# Shaping a nanobody interface against HupD

The target is the hydrogenase expression/formation protein HupD from Bradyrhizobium diazoefficiens, and the binder is a 124-residue nanobody.

Target sequence: MPTSSQDNRILVLGIGNILWADEGFGVRAVEEFHRRYAVPDNVTILDGGTQGLYLVNYLEEADRLIVFDAIDYGLEPGRLKLVRDDEVPRFTGAKKMSLHQTGFQEVISAADLLGRCPKHLVLIGCQPLDLEDWGGPLTPPVRDQIAPSIDLACQVLAEWGVTVSRRSAPLAESERLLANDIDHANYEMRPA

Starting nanobody: EVQLVESGGGLVQPGGSLRLSCAASGFSVELYWMSWVRQAPGKGLEWIGRIDFEGTTKYNPSLESLVTISRDNSKNTLYLQMNSLRAEDTATYYCARPNPLYPPTPDPEGLDVWGQGTTVTVSS

Predicted structure:
């Protein structure tokens, strides 16, 4: 039986700020992923929009990383783009639109400074339409990409040998709020 | 209404070439690890290959020299180019979308949305 401590600790992370329209894509995607899917013990689901400094601690403990984020690829709004491993640096320096958010580049740079960067990483980015509507929801083109982005993440997890289970009913909204507390508890218990 | 429709099959002489098309509706073909699969008369399903979100292809090693998978995202269409066709390539050819929860293996059982297929007959 393979051990849970092998090169298989996985972080599924949402980056962004739900208060600024499509900048909330990453957080909305990871919230919906958690709500819809049960994951094995080696997978941690994290809302990075509320973590601040502590995000680097979660990265240090992960062997593999999936990130959801709104990324200005220069594409049509709602376009999803997956970027892996050695392709990621091309996108860490290209983000110029966000005025309100630590970007994926800053997250990875902090992990590099500590000498610990996940060895396998995937960025699932969605091209935003609107990043400046304070208090606004995701725009329709971006909102419509939540489900496909989760399917993409599931396919990546499956490629990594991780099977997630679709819940028979989505978690209630109050249980989603508890997910941040659960994520902190899971983090504290992961490395044994 | 997720749907896949294959086309481009027909009669071709040995040594010939053929390009099959698979038009997708109800979803974006580029977002899934799409596969081609065939079934020769009286035989089981044989996985041909797949194309992932990034456009990277992987093929059944026994067919790798004979086939090329590509896609046109603006037409939401997947293609299978077949060259140097042999009588043993006579089959019904399907495109298929995976269940995203299944490992990306050459096992067709992980595919959950299928087209109706297009028949290729290689005969002199």

The site centres on a HupD helix that presents Asp151, Leu152, Cys154, Gln155, Ala158 and Glu159. It is flanked by a strand bearing Arg79, Leu80, Leu82 and Arg84, and by a loop bearing Thr163 and Val164. The nanobody's CDR1 lies against the helix and reaches the strand, where its Glu30 pairs with target Arg79. CDR2 also spans strand and helix, while CDR3 covers the helix and extends to target Tyr37.

All structures and effects described here are computed, and none rests on a binding measurement. Residues are numbered sequentially along each chain, without an antibody numbering scheme. Each step edits the best design so far, called the incumbent, and is judged against it.

## The helix face around Gln155

Step 1 combines W33F, F53L and K58A. Binder Trp33 rests on target Gln155 and hydrogen bonds to it through the backbone, Phe53 lies against target Lys81, Leu82 and Leu152, and Lys58 has no lasting contact. Predicted binding is essentially unchanged, so the edits are dropped. Phe33 keeps the hold on Gln155 and reaches Glu159, while Leu53 trades Lys81 for Gln155. These shifts may be unimportant, or they may cancel.

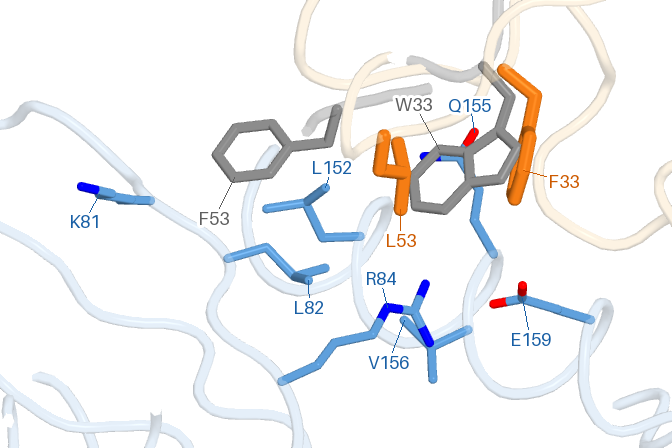
F53L and W33F, with old side chains in gray, new ones in orange, and target residues including Leu82, Leu152 and Gln155 in blue. Here and below, any dashes link polar atoms that lie close in one sampled model; a bond that most other predictions lack is treated as absent in the text.

Step 2 applies W33Y alone to the tryptophan that rests on target Gln155. Predicted affinity holds about level, and the starting design remains the incumbent. Tyr33 preserves the Gln155 contacts and adds a hydrogen bond to target Glu159, but binder Pro104 comes away from target Ala158 and Glu159. A new hydrogen bond need not bring a net gain, since both partners must give up bonds to water.

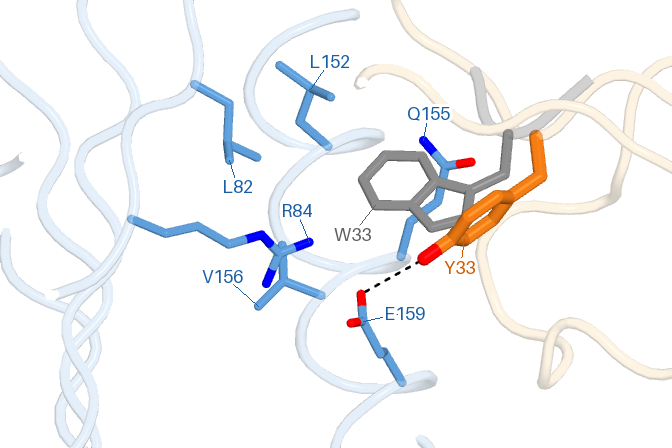
W33Y among target residues including Gln155 and Glu159.

Step 3 makes F53L, L101A and P104L. Binder Phe53 covers target Lys81, Leu82 and Leu152, Leu101 meets Tyr37 and Cys154, and Pro104 meets Ala158 and Glu159. The combination is predicted to boost binding greatly and becomes the incumbent.

Leu53 now sits on target Leu152 and Gln155. Ala101 only grazes the patch around target Cys154 and Val164, and Leu104 only grazes Ala158. Their neighbours, however, gain contacts: binder Tyr102 with target Thr163, and Pro103 with Gln155 and Ala158. CDR3 may be settling more comfortably against the helix, though no single edit can be given the credit.

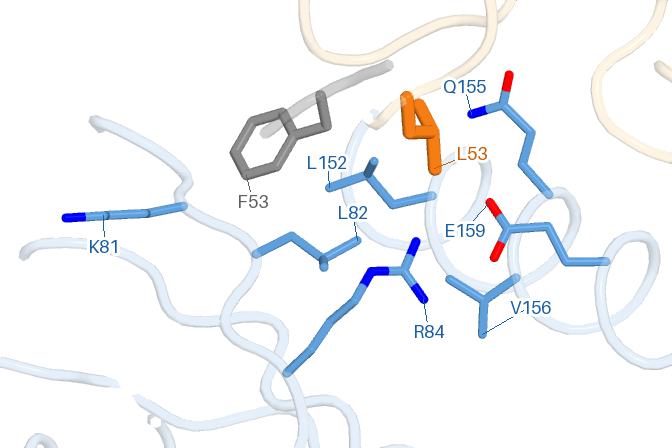
F53L with target residues including Leu82, Leu152 and Gln155.

In step 4, A101G removes the methyl group from a residue that lightly touches target Tyr37, Cys154, Ala158, Thr163 and Val164. Predicted binding is weaker, and alanine stays. Gly101 skims much the same patch, but binder Tyr102 leaves Thr163, Pro103 leaves Gln155, and Glu30 loses its salt bridge to Arg79. Added helix contacts from binder Tyr32 and Trp33 evidently do not compensate. Glycine's flexibility probably makes the loop harder to hold in shape.

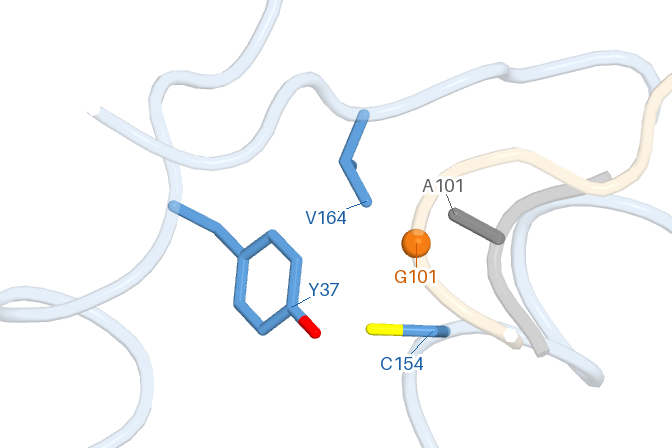
A101G beside target Tyr37, Cys154 and Val164.

Step 5, W33L, replaces the indole ring that now lies across target Gln155 and Glu159. Predicted affinity rises, and Leu33 is carried forward. Leucine retains both the packing and the backbone hydrogen bond to Gln155 while releasing Glu159. Elsewhere, binder Leu53 loses touch with Gln155, and binder Asp52 comes near the similarly charged Glu159. These contacts do not explain the gain, but they show that gripping Gln155 requires no large ring.

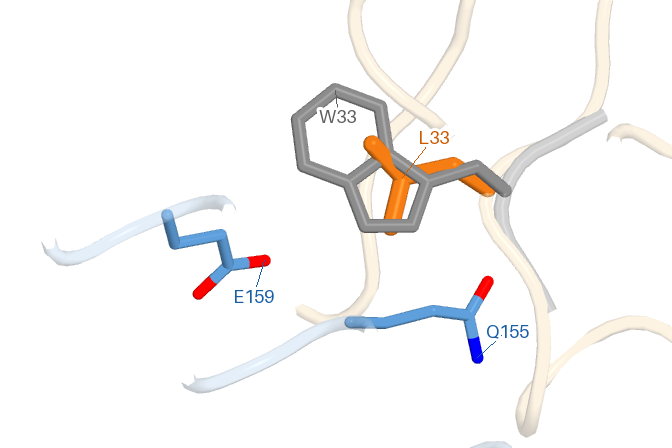
W33L next to target Gln155 and Glu159.

## Around Arg84, Val164 and Asp151

Step 6 is E54D. Binder Glu54 lies along target Arg84 and forms a salt bridge with it, close to the acidic Glu159. The edit is computed to be strongly unfavorable and is discarded. Asp54 hardly reaches Arg84 and the bridge disappears, as does the contact of binder Leu31 with target Leu152. Aspartate has the same charge but is one methylene shorter, so reach appears to matter here.

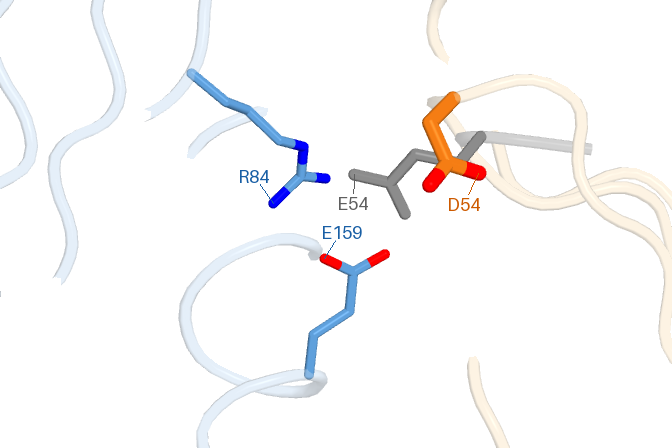
E54D with target Arg84 and Glu159.

Step 7, A101M, lengthens the side chain that brushes target Cys154, Ala158, Thr163 and Val164. It is predicted to diminish binding, so Ala101 remains. Met101 packs against target Tyr37, Val164 and Arg166, which on contacts alone would look like progress. The cost may lie in accommodating and ordering a long, flexible chain. Alanine is preferred to both a smaller and a larger residue.

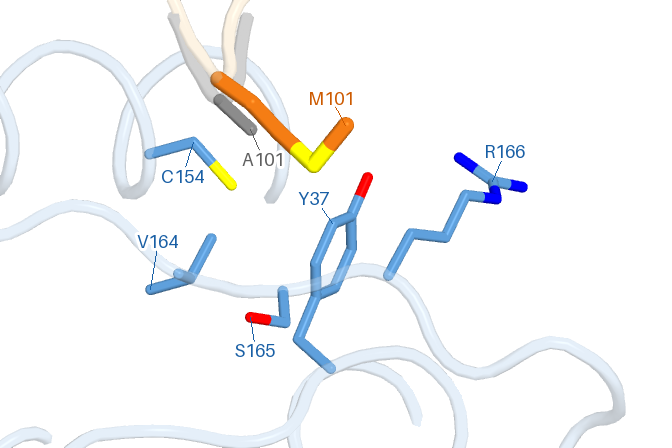
A101M among target residues including Tyr37, Val164 and Arg166.

Step 8 makes Y32S in CDR1, where the tyrosine both leans on target Asp151 and hydrogen bonds to it. Predicted affinity falls sharply, and the incumbent stands. The variant has no reliable placement on HupD, so its contacts cannot be interpreted. Serine keeps a hydroxyl but presumably lacks the length and ring surface to engage Asp151 in the same way.

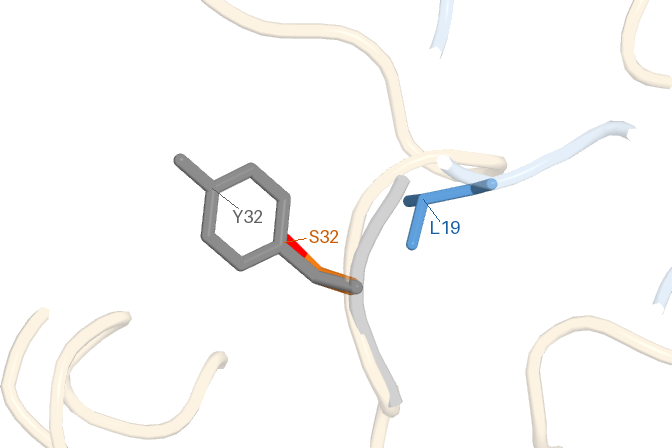
Y32S near target Leu19, with the earlier binder overlaid on the new pose.

Step 9 introduces A101P at the alanine lying lightly between the target's helix and loop. Predicted binding is much weaker, and the edit is set aside. No trustworthy arrangement of the complex emerges. Proline restricts the backbone and removes its amide hydrogen, either of which could disturb the bound shape of CDR3.

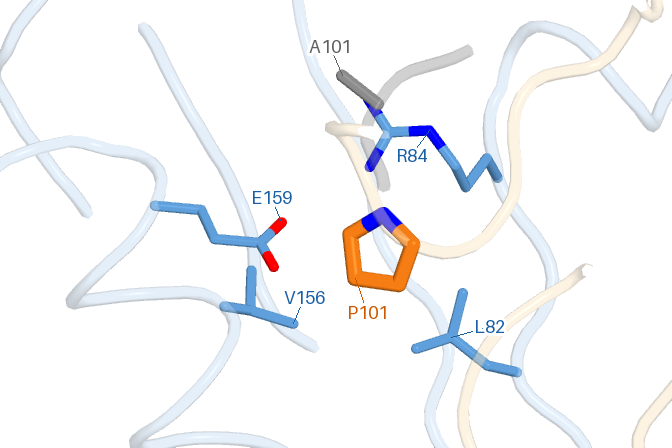
A101P near target Leu82, Arg84, Val156 and Glu159, with the earlier binder overlaid on the new pose.

## The CDR2 flank and the middle of the helix

Step 10 tests K58A by itself, at a CDR2 lysine that makes no persistent contact with HupD. The edit is computed to be slightly favorable and joins the incumbent. Ala58 does not engage the target either, although binder Asp52 is no longer close to target Glu159. Relief of that repulsion could contribute, but the effect is small and any explanation is indirect.

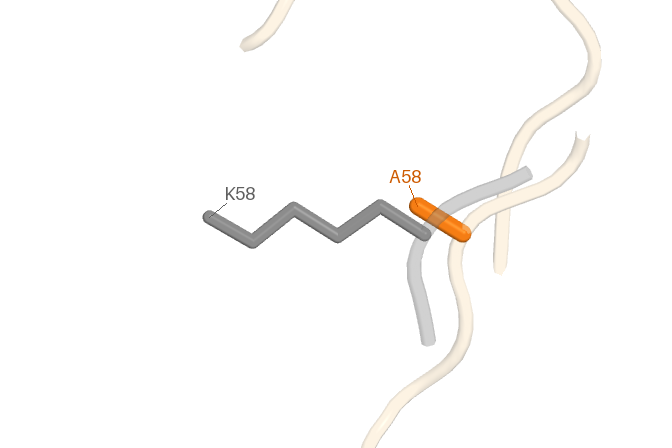
K58A, with no target residue near enough to be drawn.

Step 11, L33F, puts a ring back in place of the leucine on target Gln155. Predicted affinity scarcely moves, so leucine is kept. Phe33 maintains the Gln155 contacts and adds packing on Glu159, while binder Asp52 again approaches that glutamate and Ala101 eases off target Val164. Position 33 seems fairly tolerant, perhaps because its hydrogen bond comes from the backbone.

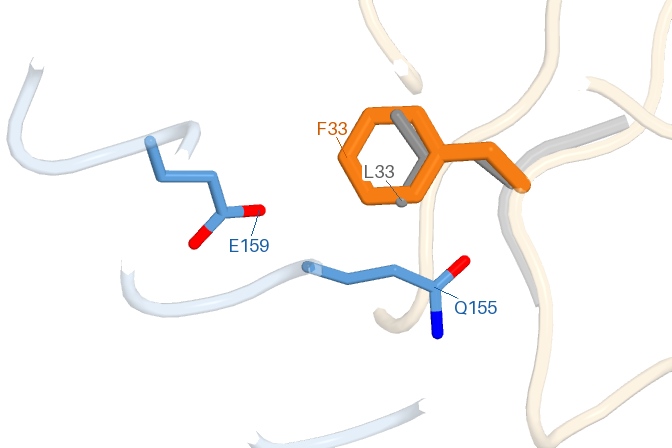
L33F beside target Gln155 and Glu159.

Step 12 is P100H. Binder Pro100 nestles against target Asp151 and Gln155, and its main chain hydrogen bonds to that of Gln155. The edit is predicted to diminish binding severely and is not adopted. The nanobody's position becomes uncertain. A likely reading is that proline's compact ring both fits the helix surface and shapes the loop, and the larger histidine cannot take over those roles.

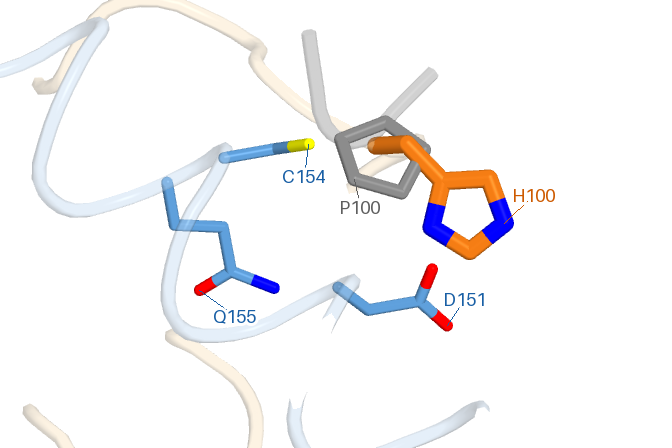
P100H with target Asp151, Cys154 and Gln155.

## The strand at Arg84

Step 13 combines E54L, Y102S and E109S. Binder Glu54 holds the salt bridge to target Arg84, Tyr102 just reaches target Thr163, and Glu109 has no regular partner on HupD. Predicted affinity falls steeply, and none of the edits is kept. Leu54 still lies against Arg84 but cannot pair with its charge, and neither serine makes a stable contact. The lost bridge is a plausible cause, though this step cannot separate the edits.

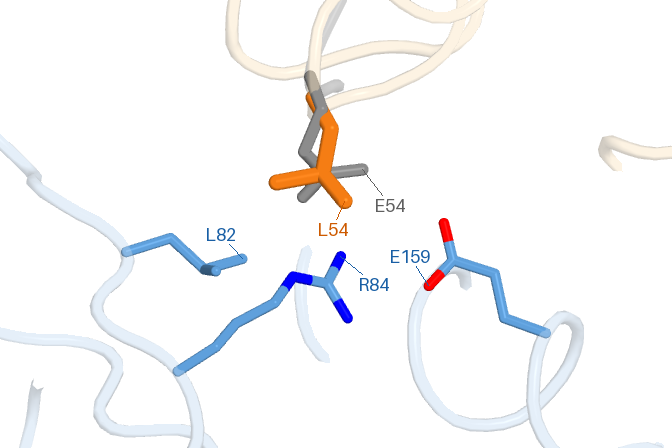
E54L among target Leu82, Arg84 and Glu159.

Step 14 isolates E54L, changing only the glutamate paired with target Arg84. Predicted binding is again far weaker, and Glu54 stays. This time the complex has no dependable geometry. The edit is thus sufficient for a large loss, and together with E54D it suggests that the position needs both negative charge and glutamate's length.

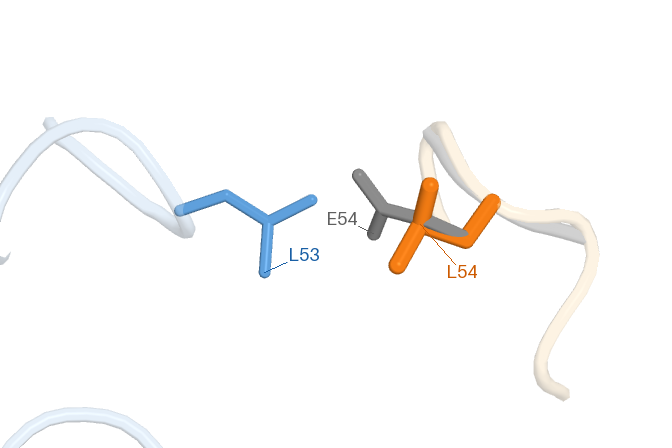
E54L near the target's own Leu53, with the earlier binder overlaid on the new pose.

## Where the CDRs meet the helix and strand

Step 15 makes Y32N, P100L and A101K. Binder Tyr32 bonds to target Asp151, Pro100 sits on Asp151 and Gln155, and Ala101 now packs against Val164. The set is computed to be highly unfavorable and is rejected. The modelled placement is too doubtful to assign new contacts. Each position has already proved sensitive to other substitutions, so any or all of the edits may be responsible.

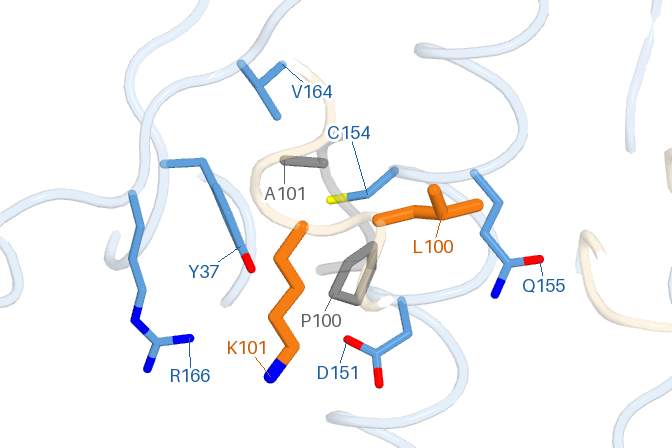
A101K and P100L with target residues including Asp151, Gln155 and Val164.

Step 16, P100N, puts a small polar side chain in place of the proline on target Asp151 and Gln155. Predicted affinity falls a long way, leaving the incumbent unchanged. The variant finds no well-defined position on HupD. Because asparagine, like histidine, brings a large loss, bulk alone is an unlikely explanation, and proline's backbone constraint probably matters.

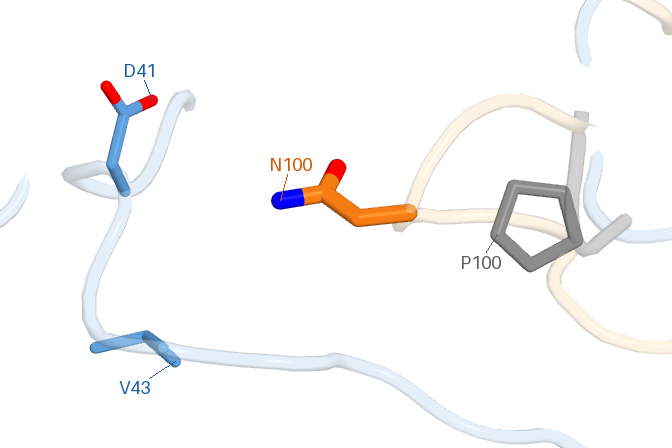
P100N near target Asp41 and Val43, with the earlier binder overlaid on the new pose.

Step 17 brings together L33F, E54L and P103A. Binder Leu33 holds target Gln155, Glu54 pairs with Arg84, and Pro103 covers Gln155 and Ala158. Predicted binding is weaker, and the edits are dropped. Phe33 spans Gln155 and Glu159, Leu54 touches Arg84 without a salt bridge, and Ala103 only skims the helix as binder Leu104 moves onto Ala158. Earlier steps make E54L the main suspect. The contacts do not clearly show why the loss is milder than with that edit alone.

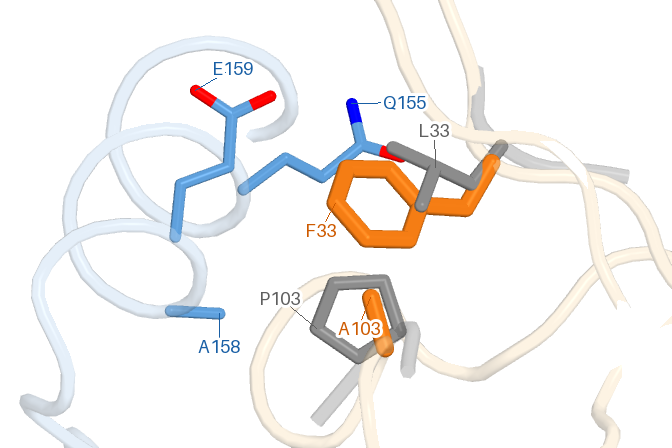
L33F and P103A beside target Gln155, Ala158 and Glu159.

Step 18 applies Y32T, L33T and L53Q to binder residues resting on target Asp151, Gln155 and Leu152, respectively. Together they are predicted to diminish binding greatly, so the incumbent is retained. No convincing binding mode is found. Replacing aromatic and aliphatic surface with polar groups probably undermines packing along the helix, although step 8 suggests that losing Tyr32 could be enough.

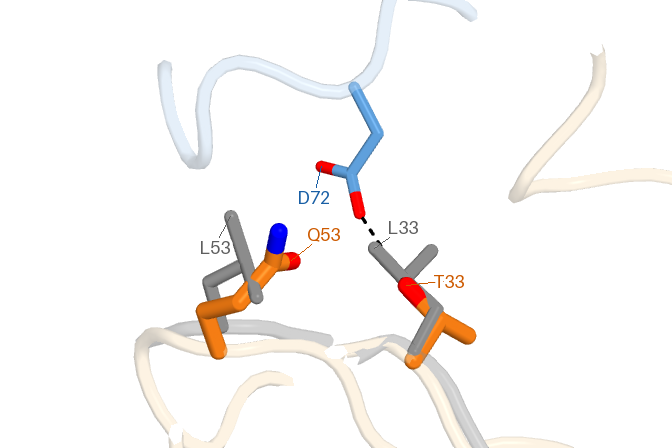
L53Q and L33T near target Asp72, with the earlier binder overlaid on the new pose.

Step 19 combines L31F, E54R and G110D. Binder Leu31 lies against target Leu80 and Leu152 and makes a backbone hydrogen bond to Gln155, Glu54 pairs with Arg84, and Gly110 has no consistent contact. Predicted affinity falls sharply, and the edits are discarded. The resulting placement is unreliable. Arg54 would set a positive charge against target Arg84, a likely source of the loss, while the separate effects of the other edits remain unknown.

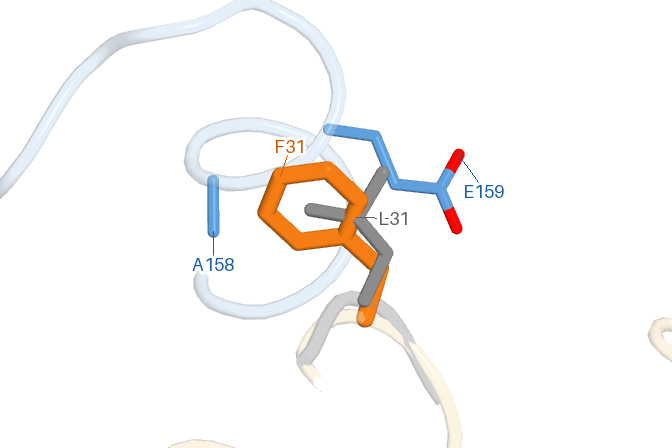
L31F near target Ala158 and Glu159, with the earlier binder overlaid on the new pose.

## The interface as a whole

The best design is the incumbent from step 10, carrying W33L, F53L, K58A, L101A and P104L. Its predicted binding is much stronger than that of the starting nanobody, and its interface is modelled with confidence.

Final nanobody: EVQLVESGGGLVQPGGSLRLSCAASGFSVELYLMSWVRQAPGKGLEWIGRIDLEGTTAYNPSLESLVTISRDNSKNTLYLQMNSLRAEDTATYYCARPNPAYPLTPDPEGLDVWGQGTTVTVSS

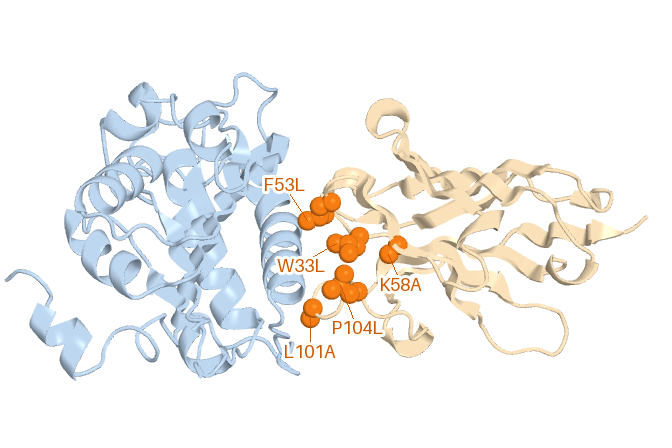
The final complex, with HupD in pale blue, the nanobody in pale orange, and side chains that differ from the start as orange spheres.

The predictions favor a binder that surrounds target Gln155 with backbone hydrogen bonds from positions 31, 33 and 100. Its most demanding side chains appear to be Tyr32 against target Asp151, Pro100 against Asp151 and Gln155, and Glu54 in a salt bridge with Arg84.

Around these, the favored design uses moderately sized nonpolar residues. Binder Leu31 covers target Leu80 and Leu152, Leu53 also meets Leu152, and Pro103 rests on Gln155 and Ala158, although none of these positions is tested alone. Leucine suits position 33, with phenylalanine about equal, and alanine suits position 101 beside target Val164. Outside the contact surface, alanine at 58 offers a slight predicted benefit.

The predictions argue against shortening Glu54 or removing its negative charge, exchanging Tyr32 for a small polar residue, replacing Pro100, and putting glycine, proline or a long side chain at 101. Extra contacts from position 33 to target Glu159 bring no clear computed gain.